# Fitting a nanobody to an acidic face of a Fic protein

How do you grip a surface that is partly greasy and partly charged? Our target, a Fic family protein from Halorhabdus, presents hydrophobic helical side chains among aspartates and glutamates. Burying the former is favorable, but stripping water from the latter is costly unless we supply polar partners.

Here is the target: MDTDDDLPTVEDVHTIHDEISETYDLKYPGVRDRFADEKVKQLLEKAREYDDDFRRAAVILRKLPSLHVFEDGNKRTAYLVVVEYLDRRNLEPAKSGEVVERVMRCRKRFSVEEIAEWLEDGSIDEDRLREE

And here is our starting nanobody: QVQLVESGGGLVQAGGSLRLSCAASRRTFSSKVVAWFRQAPGKEREFVAKIIWALDHPTYGDSVKGRFTISRDNAEYLVYLQMDSLKPEDTAVYYCAASSPYNQGTRPEDYDYWGQGTQVTVSS

Here is the predicted structure of the unmutated complex.
Amino acid sequence: MDTDDDLPTVEDVHTIHDEISETYDLKYPGVRDRFADEKVKQLLEKAREYDDDFRRAAVILRKLPSLHVFEDGNKRTAYLVVVEYLDRRNLEPAKSGEVVERVMRCRKRFSVEEIAEWLEDGSIDEDRLREE
Amino acid sequence: QVQLVESGGGLVQAGGSLRLSCAASRRTFSSKVVAWFRQAPGKEREFVAKIIWALDHPTYGDSVKGRFTISRDNAEYLVYLQMDSLKPEDTAVYYCAASSPYNQGTRPEDYDYWGQGTQVTVSS
């Protein structure tokens, strides 16, 4: 049996996006790129190459929105996917709420390692969160 | 097993305000949707409000929108329901409920964990 059964699936991404679309009343709730599912699968397999839960979560968090699976809600979807994954591992992100939006807007300014540290203990360079 | 405990219920006059609190026995909320439901005598449980904890995002039922506010206290791991402009029709037992993020509906069957409820009575 694969010991990484807890990693998110493509189905998990779509299920969570459906909830985001309803909750936020998204103007454009549809799928943007039908072929993005294969890219999501490849991203999840690359995340499996990390042996640390927070680094796996960070890879997904940083890269999943950039696949543009959906017309809208990609960042919030990616964050909830990561929250669900960490919960399956009996972990949680150190921070939540309003700061999440700021980090997600600025995610490309941070390495996977820096995002993993933020997920694990909340440490992040606040100066790079400004002026999004 | 997760236990949810509601508090803050009571008797209040119409037009008044009341704040309910929901506490959990363990680290419950960070990965959850937390909701308030209510049940008046002889009626089915009605969705009142929900919050996606991780995103601090609230949603409201139509009958309470504009009058009730759901919120969280990140430091204390509490969820509140602030009820303003109360009406006799708001009289009910109020329940706190919680579910995992991708089971974030507005129906009682979408929620895995339930408190015992707290009575709110609004007199005319």
């Amino acid at each position: 049996m694969d010991t990484d059964d807890d990693l998110p699936t493509v189905e998990d991404v779509h299920t969570i996006h459906d909830e985001i679309s309803e909750t936020y009343d998204l103007k454009y709730p549809g799928v943007r790129d039908r072929f993005a599912d294969e890219k999501v699968k490849q991203l999840l397999e690359k995340a499996r190459e990390y042996d640390d839960d927070f680094r796996r979560a960070a890879v997904i968090l940083r890269k999943l929105p950039s696949l543009h699976v959906f017309e809208d809600g990609n960042k919030r979807t990616a964050y909830l996917v990561v929250v669900e994954y960490l919960d399956r591992r009996n972990l949680e992100p150190a921070k939540s709420g309003e700061v999440v939006e700021r980090v997600m807007r600025c995610r490309k300014r941070f390495s996977v390692e820096e995002i993993a540290e933020w997920l694990e203990d909340g440490s992040i360079d606040e100066d790079r969160l400004r002026e999004e | 097993q997760v236990q949810l405990v509601e508090s803050g219920g009571g008797l209040v006059q119409a037009g008044g305000s009341l704040r309910l609190s929901c506490a959990a026995s363990r680290r419950t909320f960070s990965s959850k949707v937390v909701a308030w439901f209510r049940q008046a005598p002889g009626k089915e449980r009605e969705f009142v409000a929900k919050i996606i904890w991780a995103l601090d995002h609230p949603t409201y039922g139509d009958s309470v929108k504009g009058r009730f506010t759901i919120s969280r206290d990140n430091a204390e791991y509490l969820v509140y329901l602030q009820m303003d402009s109360l009406k006799p029709e708001d009289t009910a037992v109020y329940y706190c409920a919680a579910s995992s993020p991708y089971n974030q509906g507005t129906r009682p069957e979408d929620y895995d964990y339930w408190g015992q409820g707290t009575q709110v009575t609004v007199s005319s």

Every structure and outcome we discuss is a computer prediction, with no experiment behind it. Numbering runs sequentially along each chain, not by an antibody convention.

At the outset, the binder's CDR1 loop meets target D87 and E92, CDR2 covers target Y24, Y79, L80 and V83, and CDR3 reaches target T15, I16, E19 and E84. We compare each variant with the best design so far, the parent sequence.

## The hydrophobic patch and its acidic neighbors

We begin with A to V at position 54 and Y to K at position 102. Predicted binding is much stronger. In CDR2, valine keeps alanine's contacts with target Y79 and V83 and its backbone hydrogen bond to G97, while also reaching S96. In CDR3, lysine lies along target T15, I16 and E84 as tyrosine does, but adds a salt bridge to D12, despite the like charge of R88 nearby.

Elsewhere some contacts lapse, but binder K32, K50 and S100 gain polar links to target D87, T23 and E84, respectively. Better charge matching plausibly helps, though we cannot divide the credit. Both mutations enter the parent sequence.

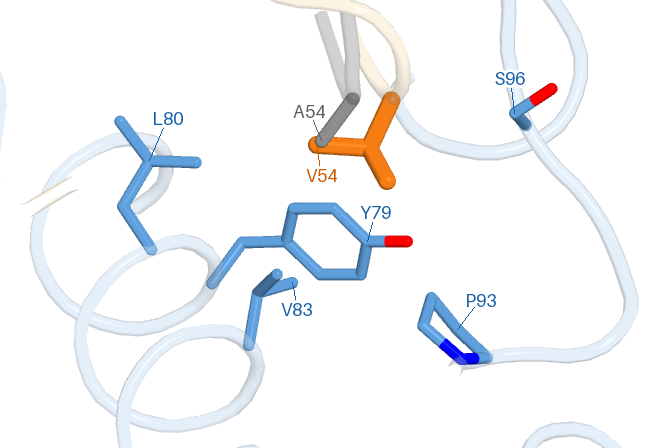
A to V at position 54, with the old side chain gray, the new one orange, and target Y79, L80, V83, P93 and S96 blue. In every panel, a dashed line is a polar contact in that particular model; the text follows the consensus of the predictions, so the two can differ.

Next come T to L at position 28 and S to D at position 100, a pair predicted to be severely damaging. In the parent, these CDR1 and CDR3 residues hydrogen-bond to target E92 and E84, respectively. The variant has no reliable placement. Leucine's side chain cannot hydrogen-bond, and aspartate probably repels the glutamate.

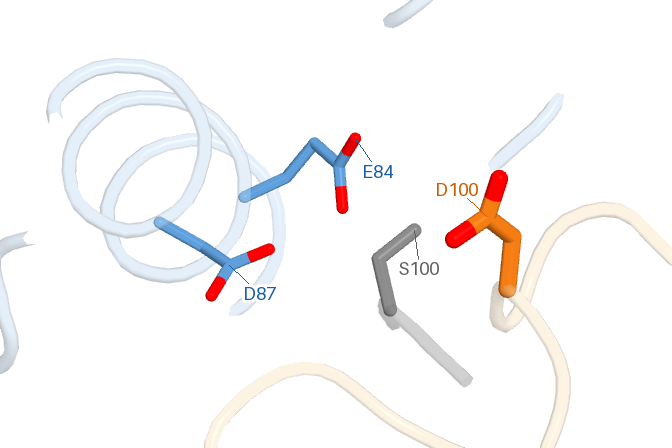
S to D at position 100, beside target E84 and D87.

Now take I to T at position 52, L to F at position 55 and S to K at position 100. This variant is expected to be a much weaker binder. Lysine does form a salt bridge with target E84, but the nanobody shifts. Its two CDR2 residues leave target Y79 and L80 for Y24, with phenylalanine also reaching R76, E101 and M104, and binder S31 lets go of target D87. The new charge pair apparently cannot repay those losses.

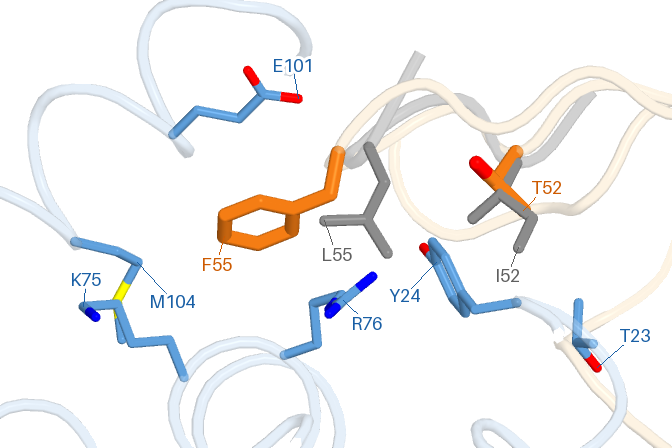
L to F at position 55 and I to T at position 52, near target Y24, R76, E101 and M104, with the old binder overlaid on the new pose.

We try S to H at position 31, L to K at position 55 and K to Y at position 102. Predicted binding is far weaker, and no convincing complex emerges. Possible causes include disturbing serine's hydrogen bond to target D87, placing a charge against target Y79 and L80, and giving up the bridge to target D12.

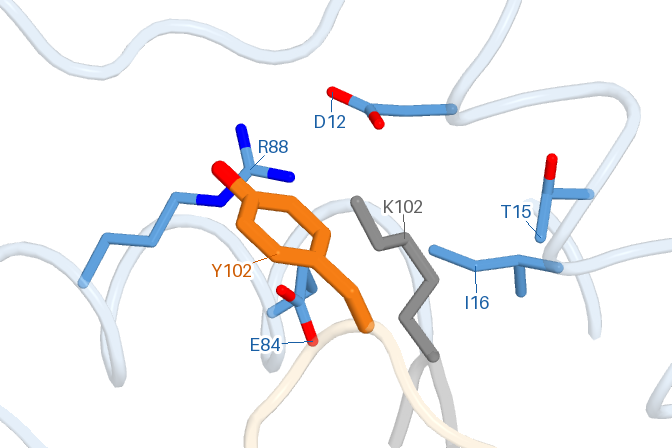
K to Y at position 102, overlaid on the parent pose near target D12, T15, I16, E84 and R88.

## CDR1 and the neighboring loops

Within CDR1, we combine F to L at position 29, S to I at position 30 and S to N at position 31. The set is predicted to be advantageous. Position 29 makes no lasting target contact either way, and position 30 stays against target E92. Asparagine keeps serine's hydrogen bond to target D87, adds one to the backbone of L91, and nestles against V83 and E92. Its longer amide side chain seems suited to spanning two partners, although this variant does not isolate it.

Binder R27 also gains a salt bridge to target E92, and binder L55 reaches target V100, while framework N74 loses its hydrogen bond to target S96. All three mutations are carried forward.

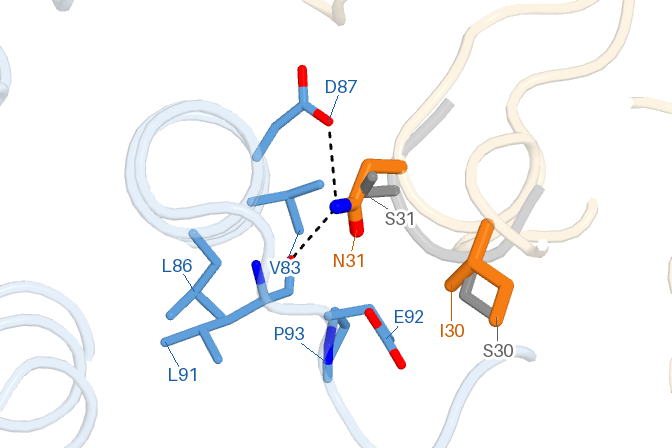
S to N at position 31 and S to I at position 30, with target V83, D87, L91 and E92.

What about N to I at position 31 with K to W at position 102? We get far weaker predicted binding and no dependable arrangement. Isoleucine lacks the amide that links to target D87 and L91, while bulky tryptophan offers no charge to target D12.

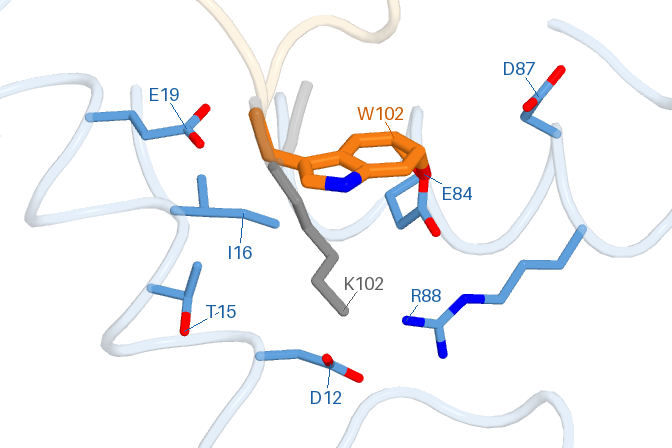
K to W at position 102, among target D12, T15, I16, E84 and R88.

Consider V to F at position 54, L to V at position 55 and Q to R at position 104. Together they are predicted to be highly damaging. With the binding geometry unresolved, we can only infer why. Phenylalanine may crowd the backbone pairing with target G97, valine may fall short of target L80, and arginine may upset glutamine's fit against target E19 and T23.

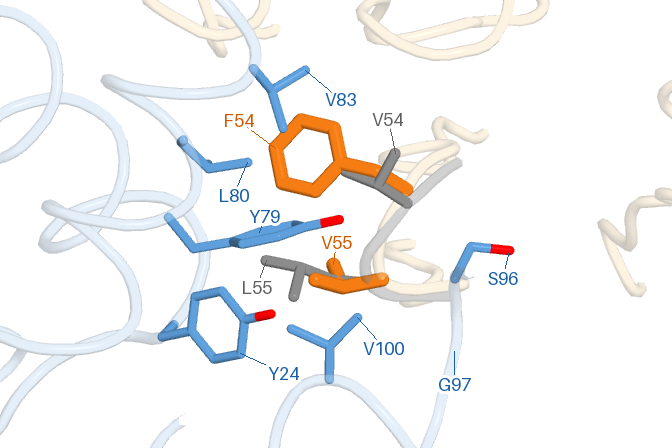
V to F at position 54 and L to V at position 55, overlaid on the parent pose by target Y79, L80, V83 and G97.

With I to L at position 30 and N to V at position 31, we expect a much weaker binder. The nanobody finds no settled position. Leucine reshapes the contact with target E92, and valine, though close to asparagine in size, cannot make its side-chain hydrogen bonds.

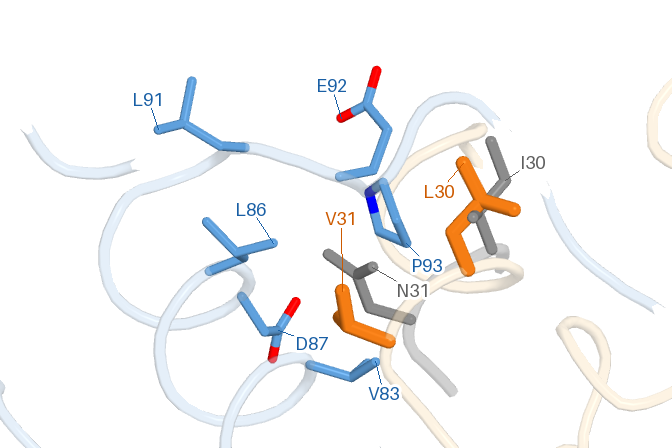
N to V at position 31 and I to L at position 30, overlaid on the parent pose near target D87, L91 and E92.

Another variant pairs N to Y at position 31 with K to R at position 102. Predicted binding is much weaker, and the docking is uncertain. Arginine preserves the charge that suits target D12, so the trouble may be its broader tip, or tyrosine's bulk where asparagine fits between target V83 and E92.

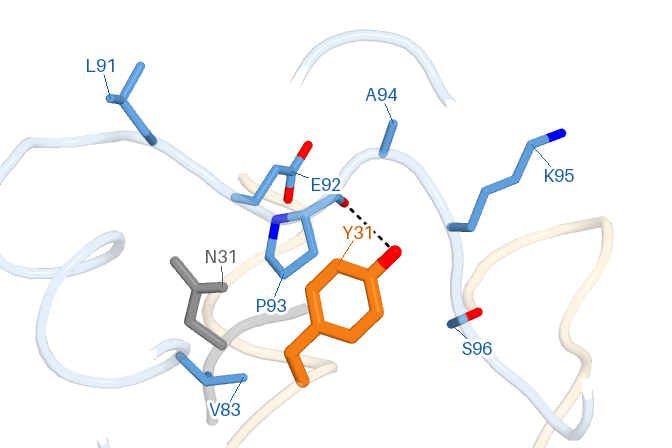
N to Y at position 31, with target V83 and the stretch from L91 to S96.

Now we change R to M at position 27, N to S at position 31 and L to E at position 55. This is predicted to be very damaging, leaving no credible complex. Serine at 31 supports a defined interface in earlier designs, so suspicion also falls on removing arginine's bridge to target E92 and pressing a carboxylate against target Y79, L80 and V100.

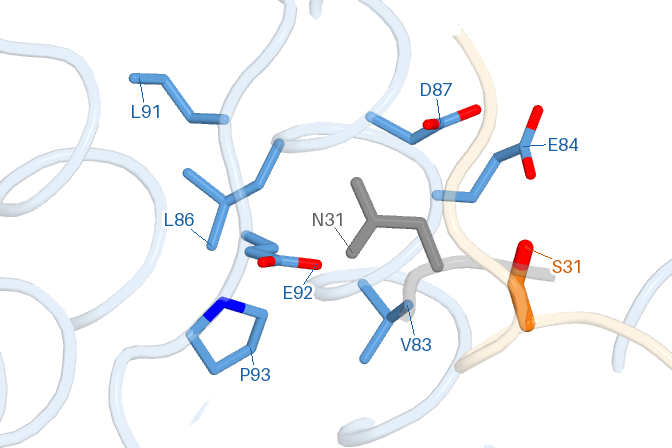
N to S at position 31, near target V83, D87, L91 and E92.

## Around target Y79, L80 and E92

Our next variant carries R to H at position 27, L to I at position 55 and T to S at position 59. It is expected to be a far weaker binder, and its placement is unclear. Mostly neutral histidine is a poor salt-bridge partner for target E92, and isoleucine branches earlier than leucine, perhaps fitting target Y79 and L80 less well. The parent's threonine only grazes target T23.

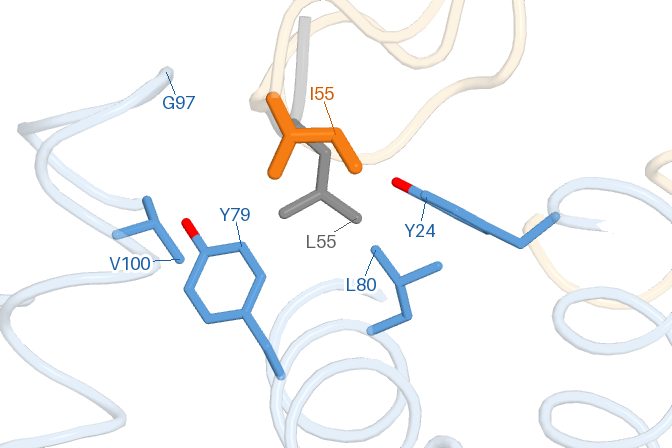
L to I at position 55, overlaid on the parent pose beside target Y79, L80 and V100.

Combine R to H at position 27 with K to Y at position 32 and L to F at position 55, and predicted binding is much weaker. Here we have a structure to inspect. Histidine just brushes target N90 and E92, and tyrosine rests on target D87, so two salt bridges are gone. Phenylalanine retains leucine's partners and adds target R76, but binder I52 loses target L80. Added aromatic packing does not seem to replace charge pairing.

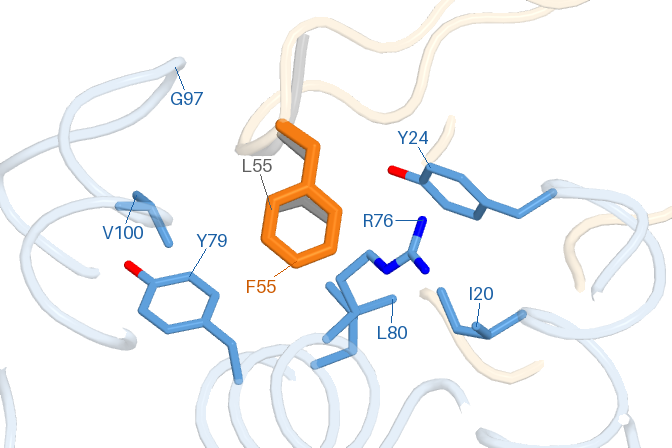
L to F at position 55, among target R76, Y79, L80 and V100.

Then we have N to R at position 31 and G to V at position 105, which are predicted to be strongly damaging. No trustworthy pose results. Arginine looks attractive beside target D87 and E92, but may be too long to reproduce asparagine's bonds. Glycine scarcely meets target E19, so contacts say little about its replacement.

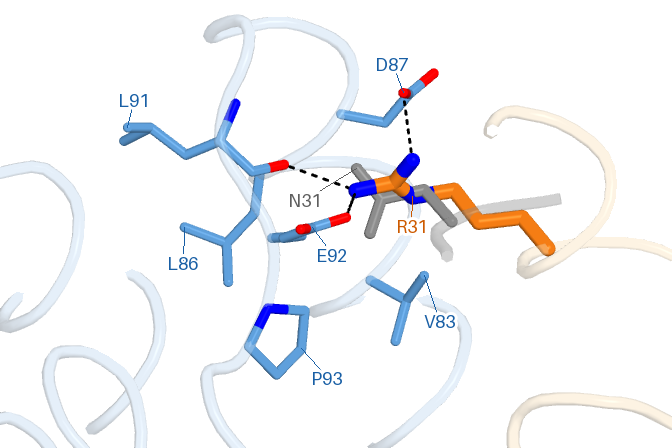
N to R at position 31, with target V83, D87, L91 and E92.

Take L to R at position 55, T to D at position 59 and N to S at position 103. We expect a far weaker binder, with no well-defined complex. Positions 59 and 103 only skim the target in the parent, making the charge introduced against target Y79, L80 and V100 a likely, though unproven, contributor.

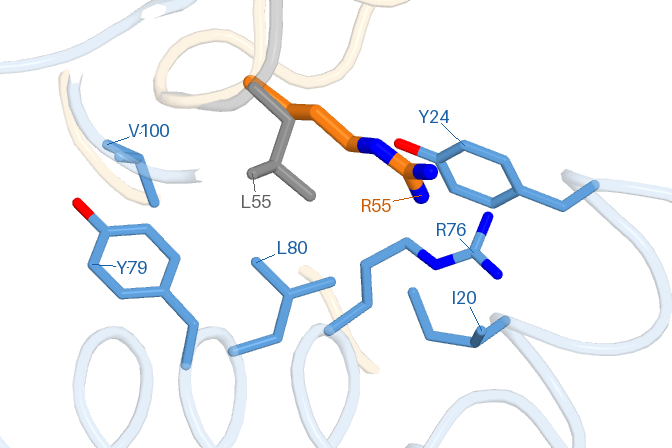
L to R at position 55, overlaid on the parent pose near target R76, Y79, L80 and V100.

## The flanks of CDR2 and the adjoining loops

We turn to I to H at position 30 and K to F at position 50. Predicted binding is far weaker, even though histidine adds a hydrogen bond to target E92. Phenylalanine still touches target T23 but loses lysine's hydrogen bond to it, while binder I52 and L55 lose target L80 and V100, respectively. The ring may unsettle how CDR2 sits.

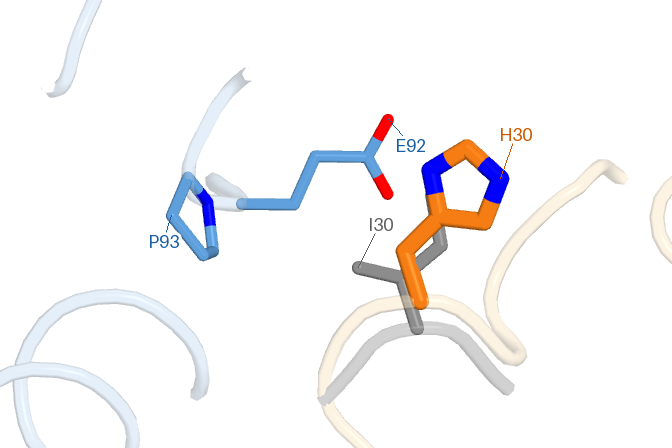
I to H at position 30, beside target E92 and P93.

Pairing N to F at position 31 with D to E at position 56 is predicted to be severely damaging. The nanobody cannot be placed with confidence. Aspartate hardly reaches target G97 in the parent, so the more evident chemical loss is asparagine's hydrogen bonding to target D87 and L91.

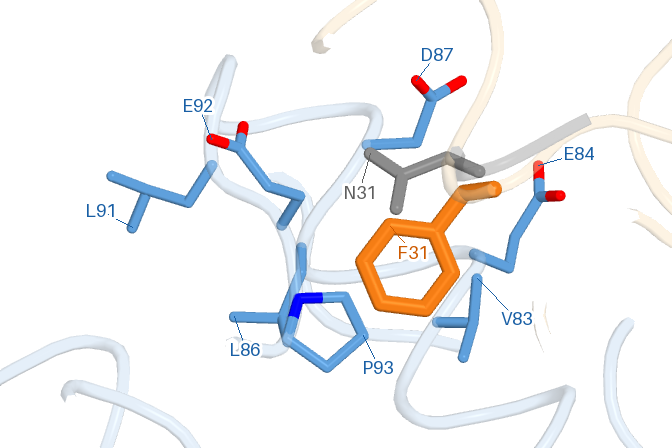
N to F at position 31, overlaid on the parent pose by target V83, D87, L91 and E92.

Now consider H to Y at position 57 and P to V at position 101. This variant is expected to be a stronger binder. Tyrosine covers target T23 as well as histidine's partner, Y24. In CDR3, valine keeps proline's contacts with target L80 and E84 but loses V83, and binder S100 loses its hydrogen bond to target E84. Broader ring packing or a freer backbone may help, but the contacts do not fully explain the gain. We keep both mutations.

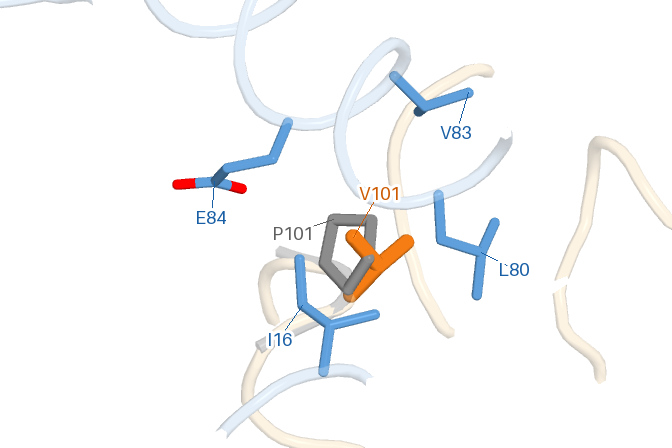
P to V at position 101, with target I16, L80, V83 and E84.

## The whole interface

That variant is our best overall: QVQLVESGGGLVQAGGSLRLSCAASRRTLINKVVAWFRQAPGKEREFVAKIIWVLDYPTYGDSVKGRFTISRDNAEYLVYLQMDSLKPEDTAVYYCAASSVKNQGTRPEDYDYWGQGTQVTVSS

It differs from the start at L29, I30, N31, V54, Y57, V101 and K102. Its interface is modelled with confidence, and predicted binding is much stronger than where we began.

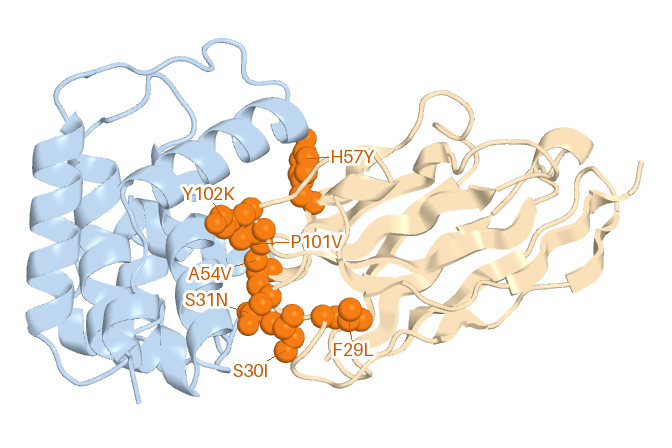
The final complex, with the target pale blue, the binder pale orange, and side chains that differ from the start as orange spheres.

So what does this target want? Because the mutations always arrive in groups, preferences at single positions remain inferences.

At the hydrophobic center, the predictions favor moderately sized aliphatic side chains: binder I52, V54, L55 and V101 over target Y79, L80 and V83, with position 54 bonded backbone to backbone to target G97. Every variant replacing L55 has much weaker predicted binding, whether the substitute is charged, aromatic or differently branched. Alongside, the ring of binder Y57 covers target T23 and Y24.

Around that center, they favor precisely placed polar groups. Binder N31 links target D87 to the L91 backbone, binder K32 and K102 pair with target D87 and D12, and binder K50 and Q104 hydrogen-bond to target T23. They argue against bulky or greasy replacements at 31, against trading those lysines for rings, and against an acid facing target E84. Even on this acidic surface, the predictions favor positive charge only where the surrounding fit is preserved.